Interviewer: The target is a Thoeris anti-defense 2-like domain-containing protein from Bacilli.

Target sequence: MTFEEILPLIKANKKVIRTGFTGNEKHVCLVEKAKFQDGDVLPHFLIYVDGEGYSIYVPTICDLLAEDWKEVDD

Starting minibinder: GKKILREGFEILREIIKKKKASPGDRDEALNTALFLANQSKKYPEIKEEVKVTIEQLYNKFPNDPYVQQELPFIYVIAQ

In silico complex, binder last:
Amino acid sequence: MTFEEILPLIKANKKVIRTGFTGNEKHVCLVEKAKFQDGDVLPHFLIYVDGEGYSIYVPTICDLLAEDWKEVDD
Amino acid sequence: GKKILREGFEILREIIKKKKASPGDRDEALNTALFLANQSKKYPEIKEEVKVTIEQLYNKFPNDPYVQQELPFIYVIAQ
């Protein structure tokens, strides 16, 4: 799937991943409605890496143009 | 708990005590906070202390745009 095709899935709280990620990346998810100190936290992606945990994910140009995105089965 | 968790909190506490933080201090604080935020998913007993410490760091550096941008995201991970 393209990045454009997985956007509805990740907005629906589904997890996605590129098969082309070569490390221990397990999923990407979207956070939209988080709060901090009575303010809104901006919408952002998180990536989960096995053995490391969550961190902020910023798509590269290669990620945005990739066609190997898929939904993560749980 | 874990010795590495205590060491992480000590690093953050020392940075919070400083009158003025260097760019290296800010990078270390963000990396250590991210590490502790993720550890709080495995060790729920540290979660409240992680959240309080992140808030103290956020308030300590109100004019550092990098800290102000990144700590809210790290706080969300600790939720």

Designer: All structures and binding outcomes here are computed, not measured.

Interviewer: What happens on changing the binder's tyrosine 75 to tryptophan and isoleucine 77 to glycine?

Designer: Both sit in helix 4, Tyr75 against target Phe36 and Ile77 against target Leu46 and Tyr54. The predicted loss is large, with no reliable binding pose. Glycine probably removes packing and loosens the helix, though tryptophan may contribute.

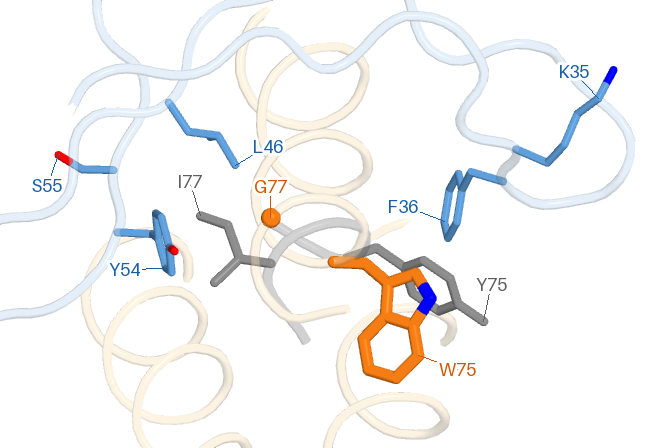
Isoleucine 77 to glycine and tyrosine 75 to tryptophan, overlaid on the earlier pose, with old side chains gray, new ones orange, and target residues including Phe36, Leu46 and Tyr54 blue. These views use one predicted model apiece and draw its polar contacts as dashes; the text follows the consensus of the predictions, so the two can differ.

Interviewer: And leucine 34 to lysine, glutamate 55 to alanine, phenylalanine 73 to serine and tyrosine 75 to aspartate?

Designer: Leu34, in helix 2, grazes target Tyr54 and Ser55. Glu55, in helix 3, joins Tyr75 against target Phe36, while Phe73 covers target Val41, His44 and Ile56. Predicted affinity decreases sharply. No convincing complex forms, perhaps because two rings give way to small polar groups.

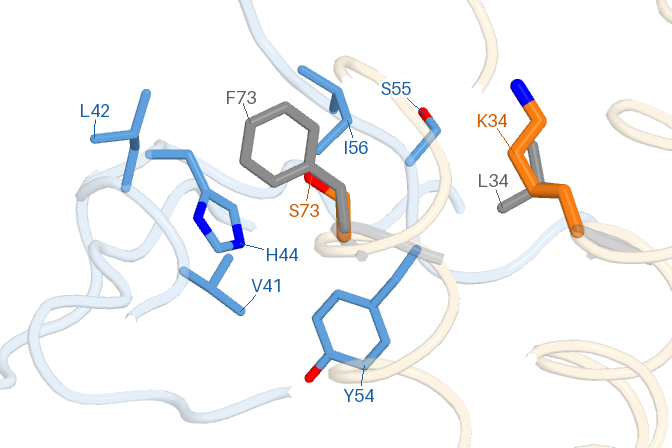
Phenylalanine 73 to serine and leucine 34 to lysine, overlaid on the earlier pose near target His44, Tyr54 and Ile56.

Interviewer: What about lysine 41 to glycine with isoleucine 77 to tryptophan?

Designer: Lys41, in helix 2, shares target Tyr54 with Ile77. This design badly underperforms in silico, and its placement is uncertain. Glycine may weaken the helix, and tryptophan may be too bulky.

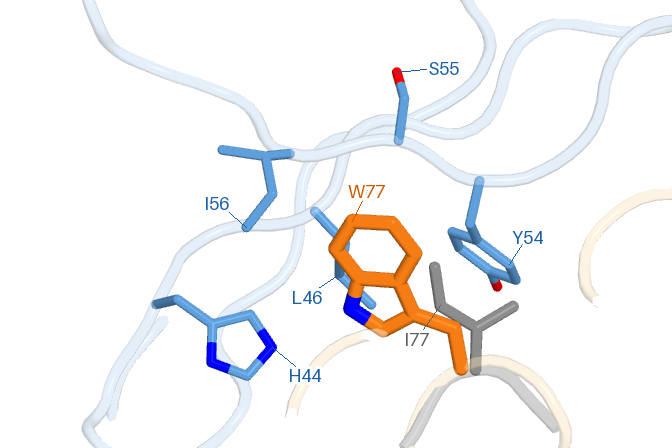
Isoleucine 77 to tryptophan, near target Leu46 and Tyr54.

Interviewer: Leucine 34 to methionine and glutamate 70 to tryptophan?

Designer: Leu34 skims target Tyr54 and Ser55, and Glu70, in helix 4, skims target Ile56. Predicted affinity is essentially unchanged, so the incumbent stays. Met34 brushes target Tyr54 and Trp70 rests on target Ile56, added contact that brings no evident benefit.

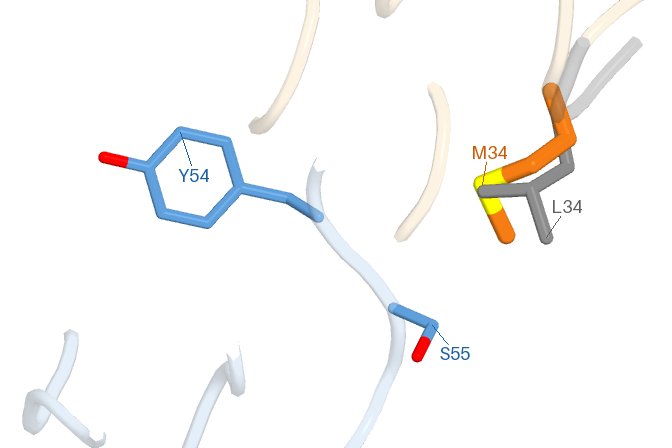
Leucine 34 to methionine, beside target Tyr54 and Ser55.

Interviewer: How about tyrosine 58 to leucine and proline 72 to leucine?

Designer: Tyr58, in helix 3, lies against target Phe36 and Gln37, and Pro72, in helix 4, against target Phe36 and Val41. A large predicted loss follows, without a dependable pose. Their rings may fit around target Phe36 in ways leucine cannot.

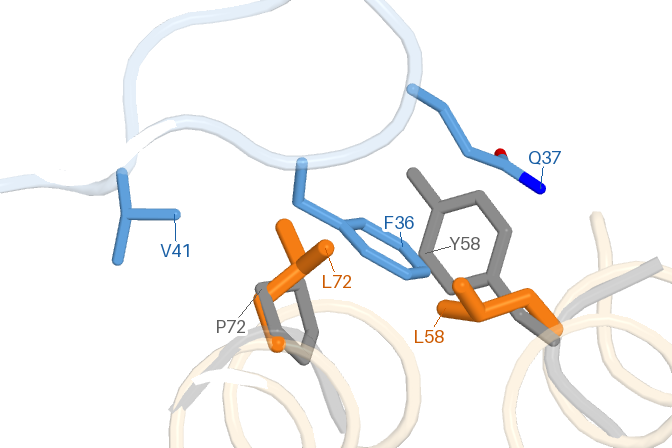
Tyrosine 58 and proline 72 to leucine, overlaid on the earlier pose near target Phe36, Gln37 and Val41.

Interviewer: Asparagine 38 to phenylalanine, lysine 41 to glutamate, tyrosine 75 to phenylalanine and valine 76 to isoleucine?

Designer: Asn38, in helix 2, lies on target Gly53 and Tyr54, hydrogen-bonding to the latter's backbone. Lys41 meets target Tyr54, Tyr75 target Phe36, and Val76 target Val31, Ala34, Val41 and His44. Predicted affinity decreases steeply, leaving the pose unresolved. Phenylalanine's side chain cannot make asparagine's hydrogen bond, one possible cause among several.

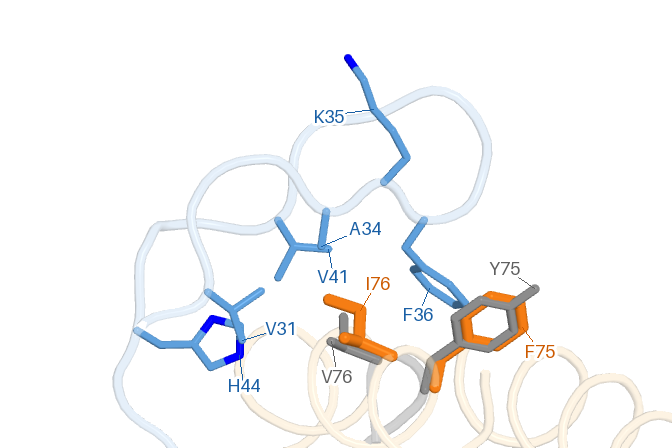
Valine 76 to isoleucine and tyrosine 75 to phenylalanine, overlaid on the earlier pose near target Val31, Phe36 and His44.

Interviewer: And glutamate 55 to tyrosine, tyrosine 58 to methionine, proline 72 to tryptophan and valine 76 to tyrosine?

Designer: The first three surround target Phe36, and Val76 reaches nearby target Ala34 and Val41. The design falls far below the incumbent in silico. It has no credible pose, possibly because three new aromatics crowd those target loops.

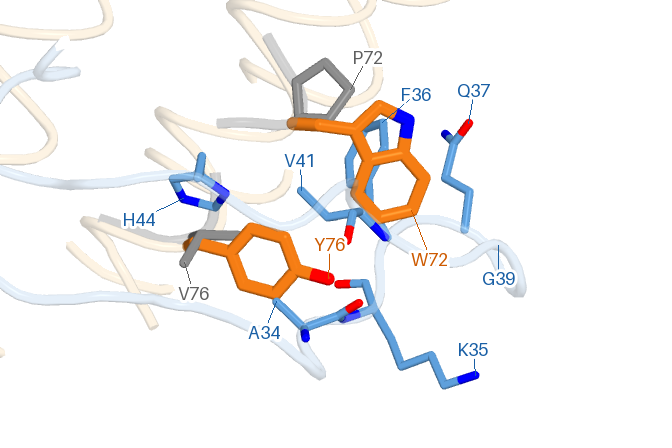
Valine 76 to tyrosine and proline 72 to tryptophan, overlaid on the earlier pose near target Phe36, Val41 and His44.

Interviewer: Leucine 34 to tyrosine with lysine 41 to tyrosine?

Designer: Both touch target Tyr54, Leu34 only lightly. The predicted loss is severe, with no trustworthy complex. Helix 2 may lack room for these rings against the target strand.

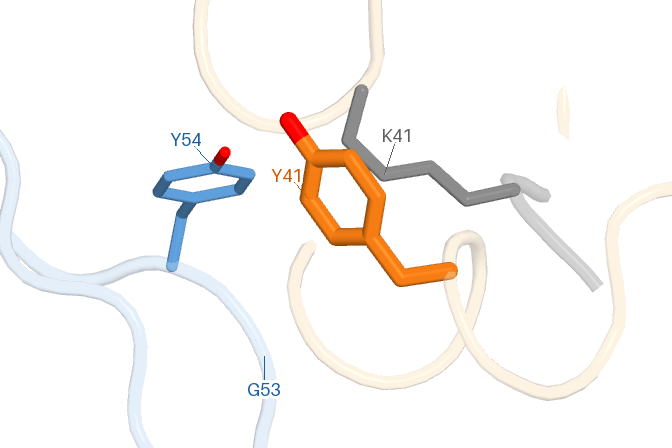
Lysine 41 to tyrosine, beside target Gly53 and Tyr54.

Interviewer: What of lysine 41 to methionine and phenylalanine 73 to aspartate?

Designer: Lys41 rests on target Tyr54, and Phe73 on target Val41, His44 and Ile56. Predicted affinity decreases. Met41 keeps its partner, while Asp73 contacts target Ile56 and hydrogen-bonds to target His44 but loses target Val41. Binder Glu70 settles against target Ile56, and binder Tyr58 leaves target Gln37. Partly burying a charge probably costs more than the hydrogen bond repays.

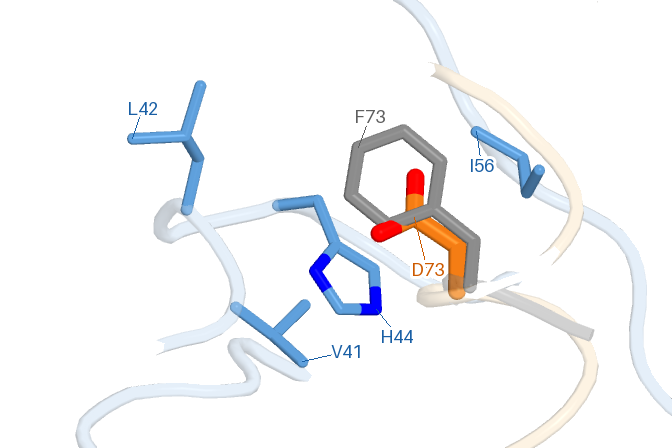
Phenylalanine 73 to aspartate, near target Val41, His44 and Ile56.

Interviewer: Leucine 34 to tyrosine, asparagine 38 to valine, glutamate 55 to alanine and isoleucine 77 to valine?

Designer: Glu55 contacts target Phe36, and the others border target Tyr54. The design heavily underperforms in silico and cannot be placed reliably. Losing Asn38's hydrogen bond and shortening Ile77 could both loosen the hold on that strand.

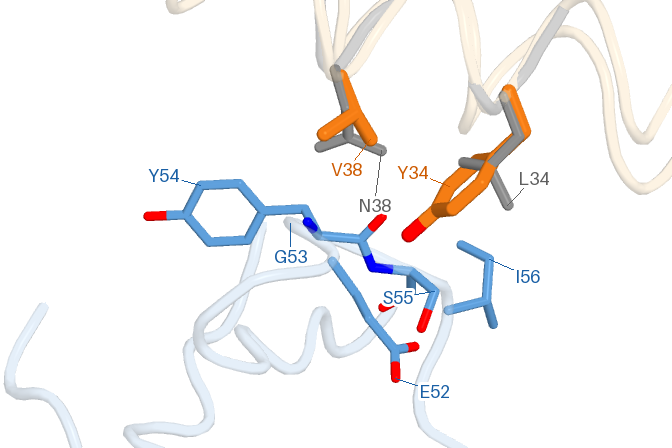
Leucine 34 to tyrosine and asparagine 38 to valine, overlaid on the earlier pose near target Gly53, Tyr54 and Ser55.

Interviewer: And serine 40 to valine, asparagine 59 to glutamine, proline 72 to arginine and valine 76 to alanine?

Designer: Ser40 has no stable target contact, Asn59 hydrogen-bonds to target Gln37, and Pro72 and Val76 share target Val41. There is a large predicted loss and no clear pose. Arginine may suit this nonpolar patch poorly, and alanine may leave a gap.

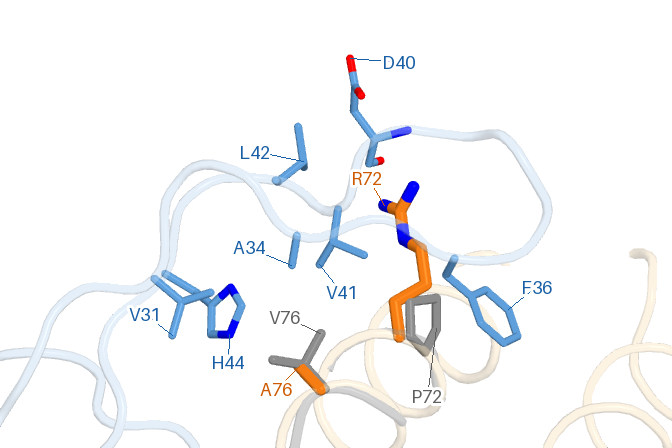
Valine 76 to alanine and proline 72 to arginine, overlaid on the earlier pose near target Val31, Phe36 and Val41.

Interviewer: Glutamate 70 to glutamine with phenylalanine 73 to methionine?

Designer: Glu70 grazes target Ile56, which Phe73 covers along with target Val41 and His44. Predicted affinity increases greatly, making this the incumbent. Gln70 still only grazes its partner, and Met73 lies against target His44 and Ile56. The contacts alone don't explain the gain. Flexible methionine may fit better, or removing the charge may help.

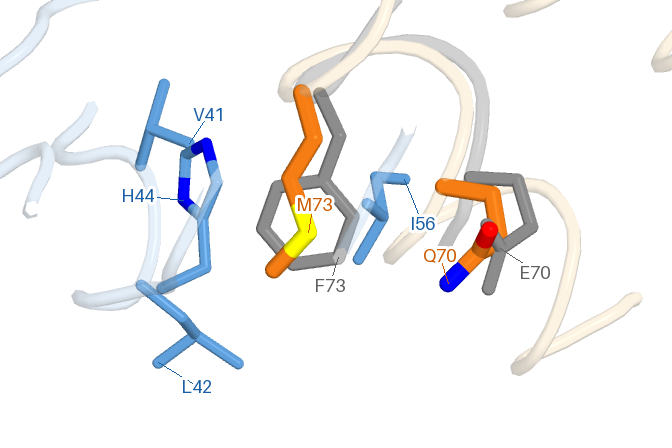
Phenylalanine 73 to methionine and glutamate 70 to glutamine, near target His44 and Ile56.

Interviewer: From there, leucine 34 to asparagine, lysine 41 to leucine, glutamate 55 to serine and valine 76 to threonine?

Designer: In the incumbent, the first three meet target Ser55, Tyr54 and Phe36 respectively, and Val76 meets target Val31, Ala34 and Val41. The result is a predicted gain, and all four changes carry forward.

Asn34 hydrogen-bonds to the backbone of target Tyr54, and Leu41 leans on that residue. Ser55 just brushes target Phe36 and Gln37. Thr76 nestles among target Val31, Val41 and His44, hydrogen-bonding to the histidine, and binder Gln70 now presses against target Ile56. Threonine offers a hydroxyl in roughly valine's shape. Both new hydrogen bonds plausibly help, but no change is isolated.

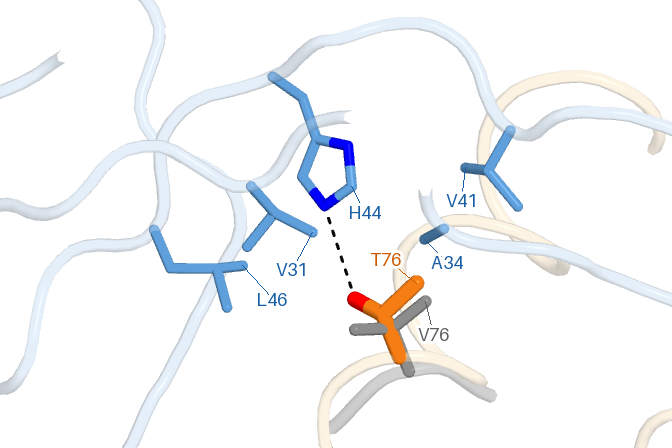
Valine 76 to threonine, among target Val31, Val41 and His44.

Interviewer: How about methionine 73 to asparagine and threonine 76 to tyrosine?

Designer: Both contact target His44, with Thr76 supplying the hydrogen bond. Predicted affinity decreases drastically, and no reliable pose emerges. Asparagine likely sacrifices nonpolar packing, while tyrosine may overfill threonine's space.

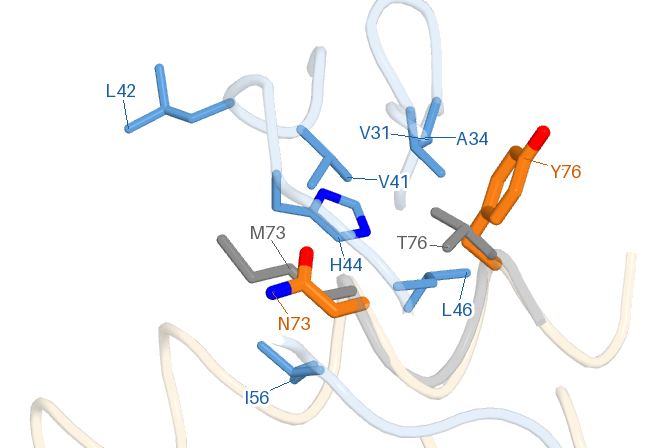
Threonine 76 to tyrosine and methionine 73 to asparagine, near target Val41, His44 and Ile56.

Interviewer: Lysine 3 to glycine and valine 67 to alanine?

Designer: They sit in helices 1 and 4, without consistent target contact. The design roughly ties in silico, so the incumbent stays. Neither replacement engages the target, which probably explains the tolerance.

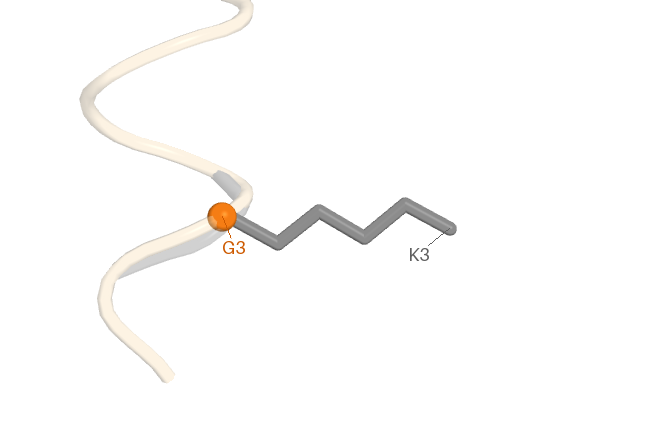
Lysine 3 to glycine, with no target residue close enough to draw.

Interviewer: And asparagine 34 to glutamate, isoleucine 54 to leucine, methionine 73 to alanine and tyrosine 75 to glutamine?

Designer: Asn34 bonds to target Tyr54's backbone, binder Ile54 and Tyr75 contact target Phe36, and Met73 covers target His44 and Ile56. The predicted loss is large, with the pose uncertain. Reduced packing and a lost hydrogen bond are plausible causes.

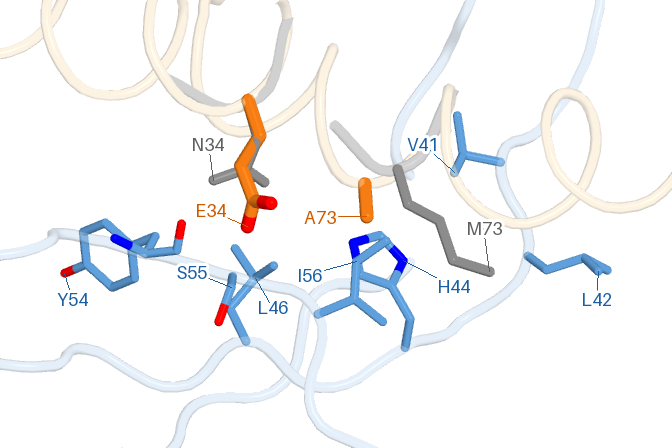
Methionine 73 to alanine and asparagine 34 to glutamate, overlaid on the earlier pose near target His44, Tyr54 and Ile56.

Interviewer: Which design is best overall?

Designer: The one that acquires Asn34, Leu41, Ser55, Gln70, Met73 and Thr76. It far outperforms the start in silico, with a confidently predicted interface.

Final sequence: GKKILREGFEILREIIKKKKASPGDRDEALNTANFLANQSLKYPEIKEEVKVTISQLYNKFPNDPYVQQQLPMIYTIAQ

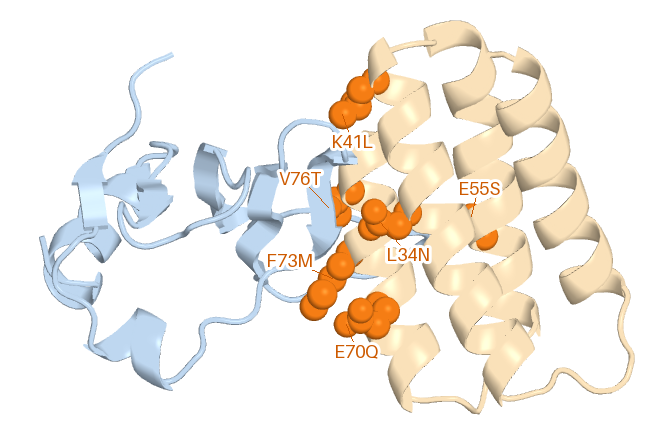
The final complex, target pale blue and binder pale orange, with side chains that differ from the start as orange spheres.

Interviewer: What does this target want from a binder?

Designer: The predictions favor three contact patches. At target Tyr54, they favor hydrogen bonds to the backbone from binder Asn34 and Asn38, with aliphatic packing from Leu41 and Ile77. Around target Phe36, they favor the nonpolar surfaces of binder Ile54, Tyr58, Pro72 and Tyr75. Across target His44 and Ile56, they favor the binder's neutral Gln70, flexible Met73 and compact, hydrogen-bonding Thr76.

They disfavor designs with aromatics at binder positions 34, 38, 41 or 76, small or polar residues at 73, or replacements for Pro72, Tyr75 or Ile77. Because the changes come in groups, each single-position preference remains an inference.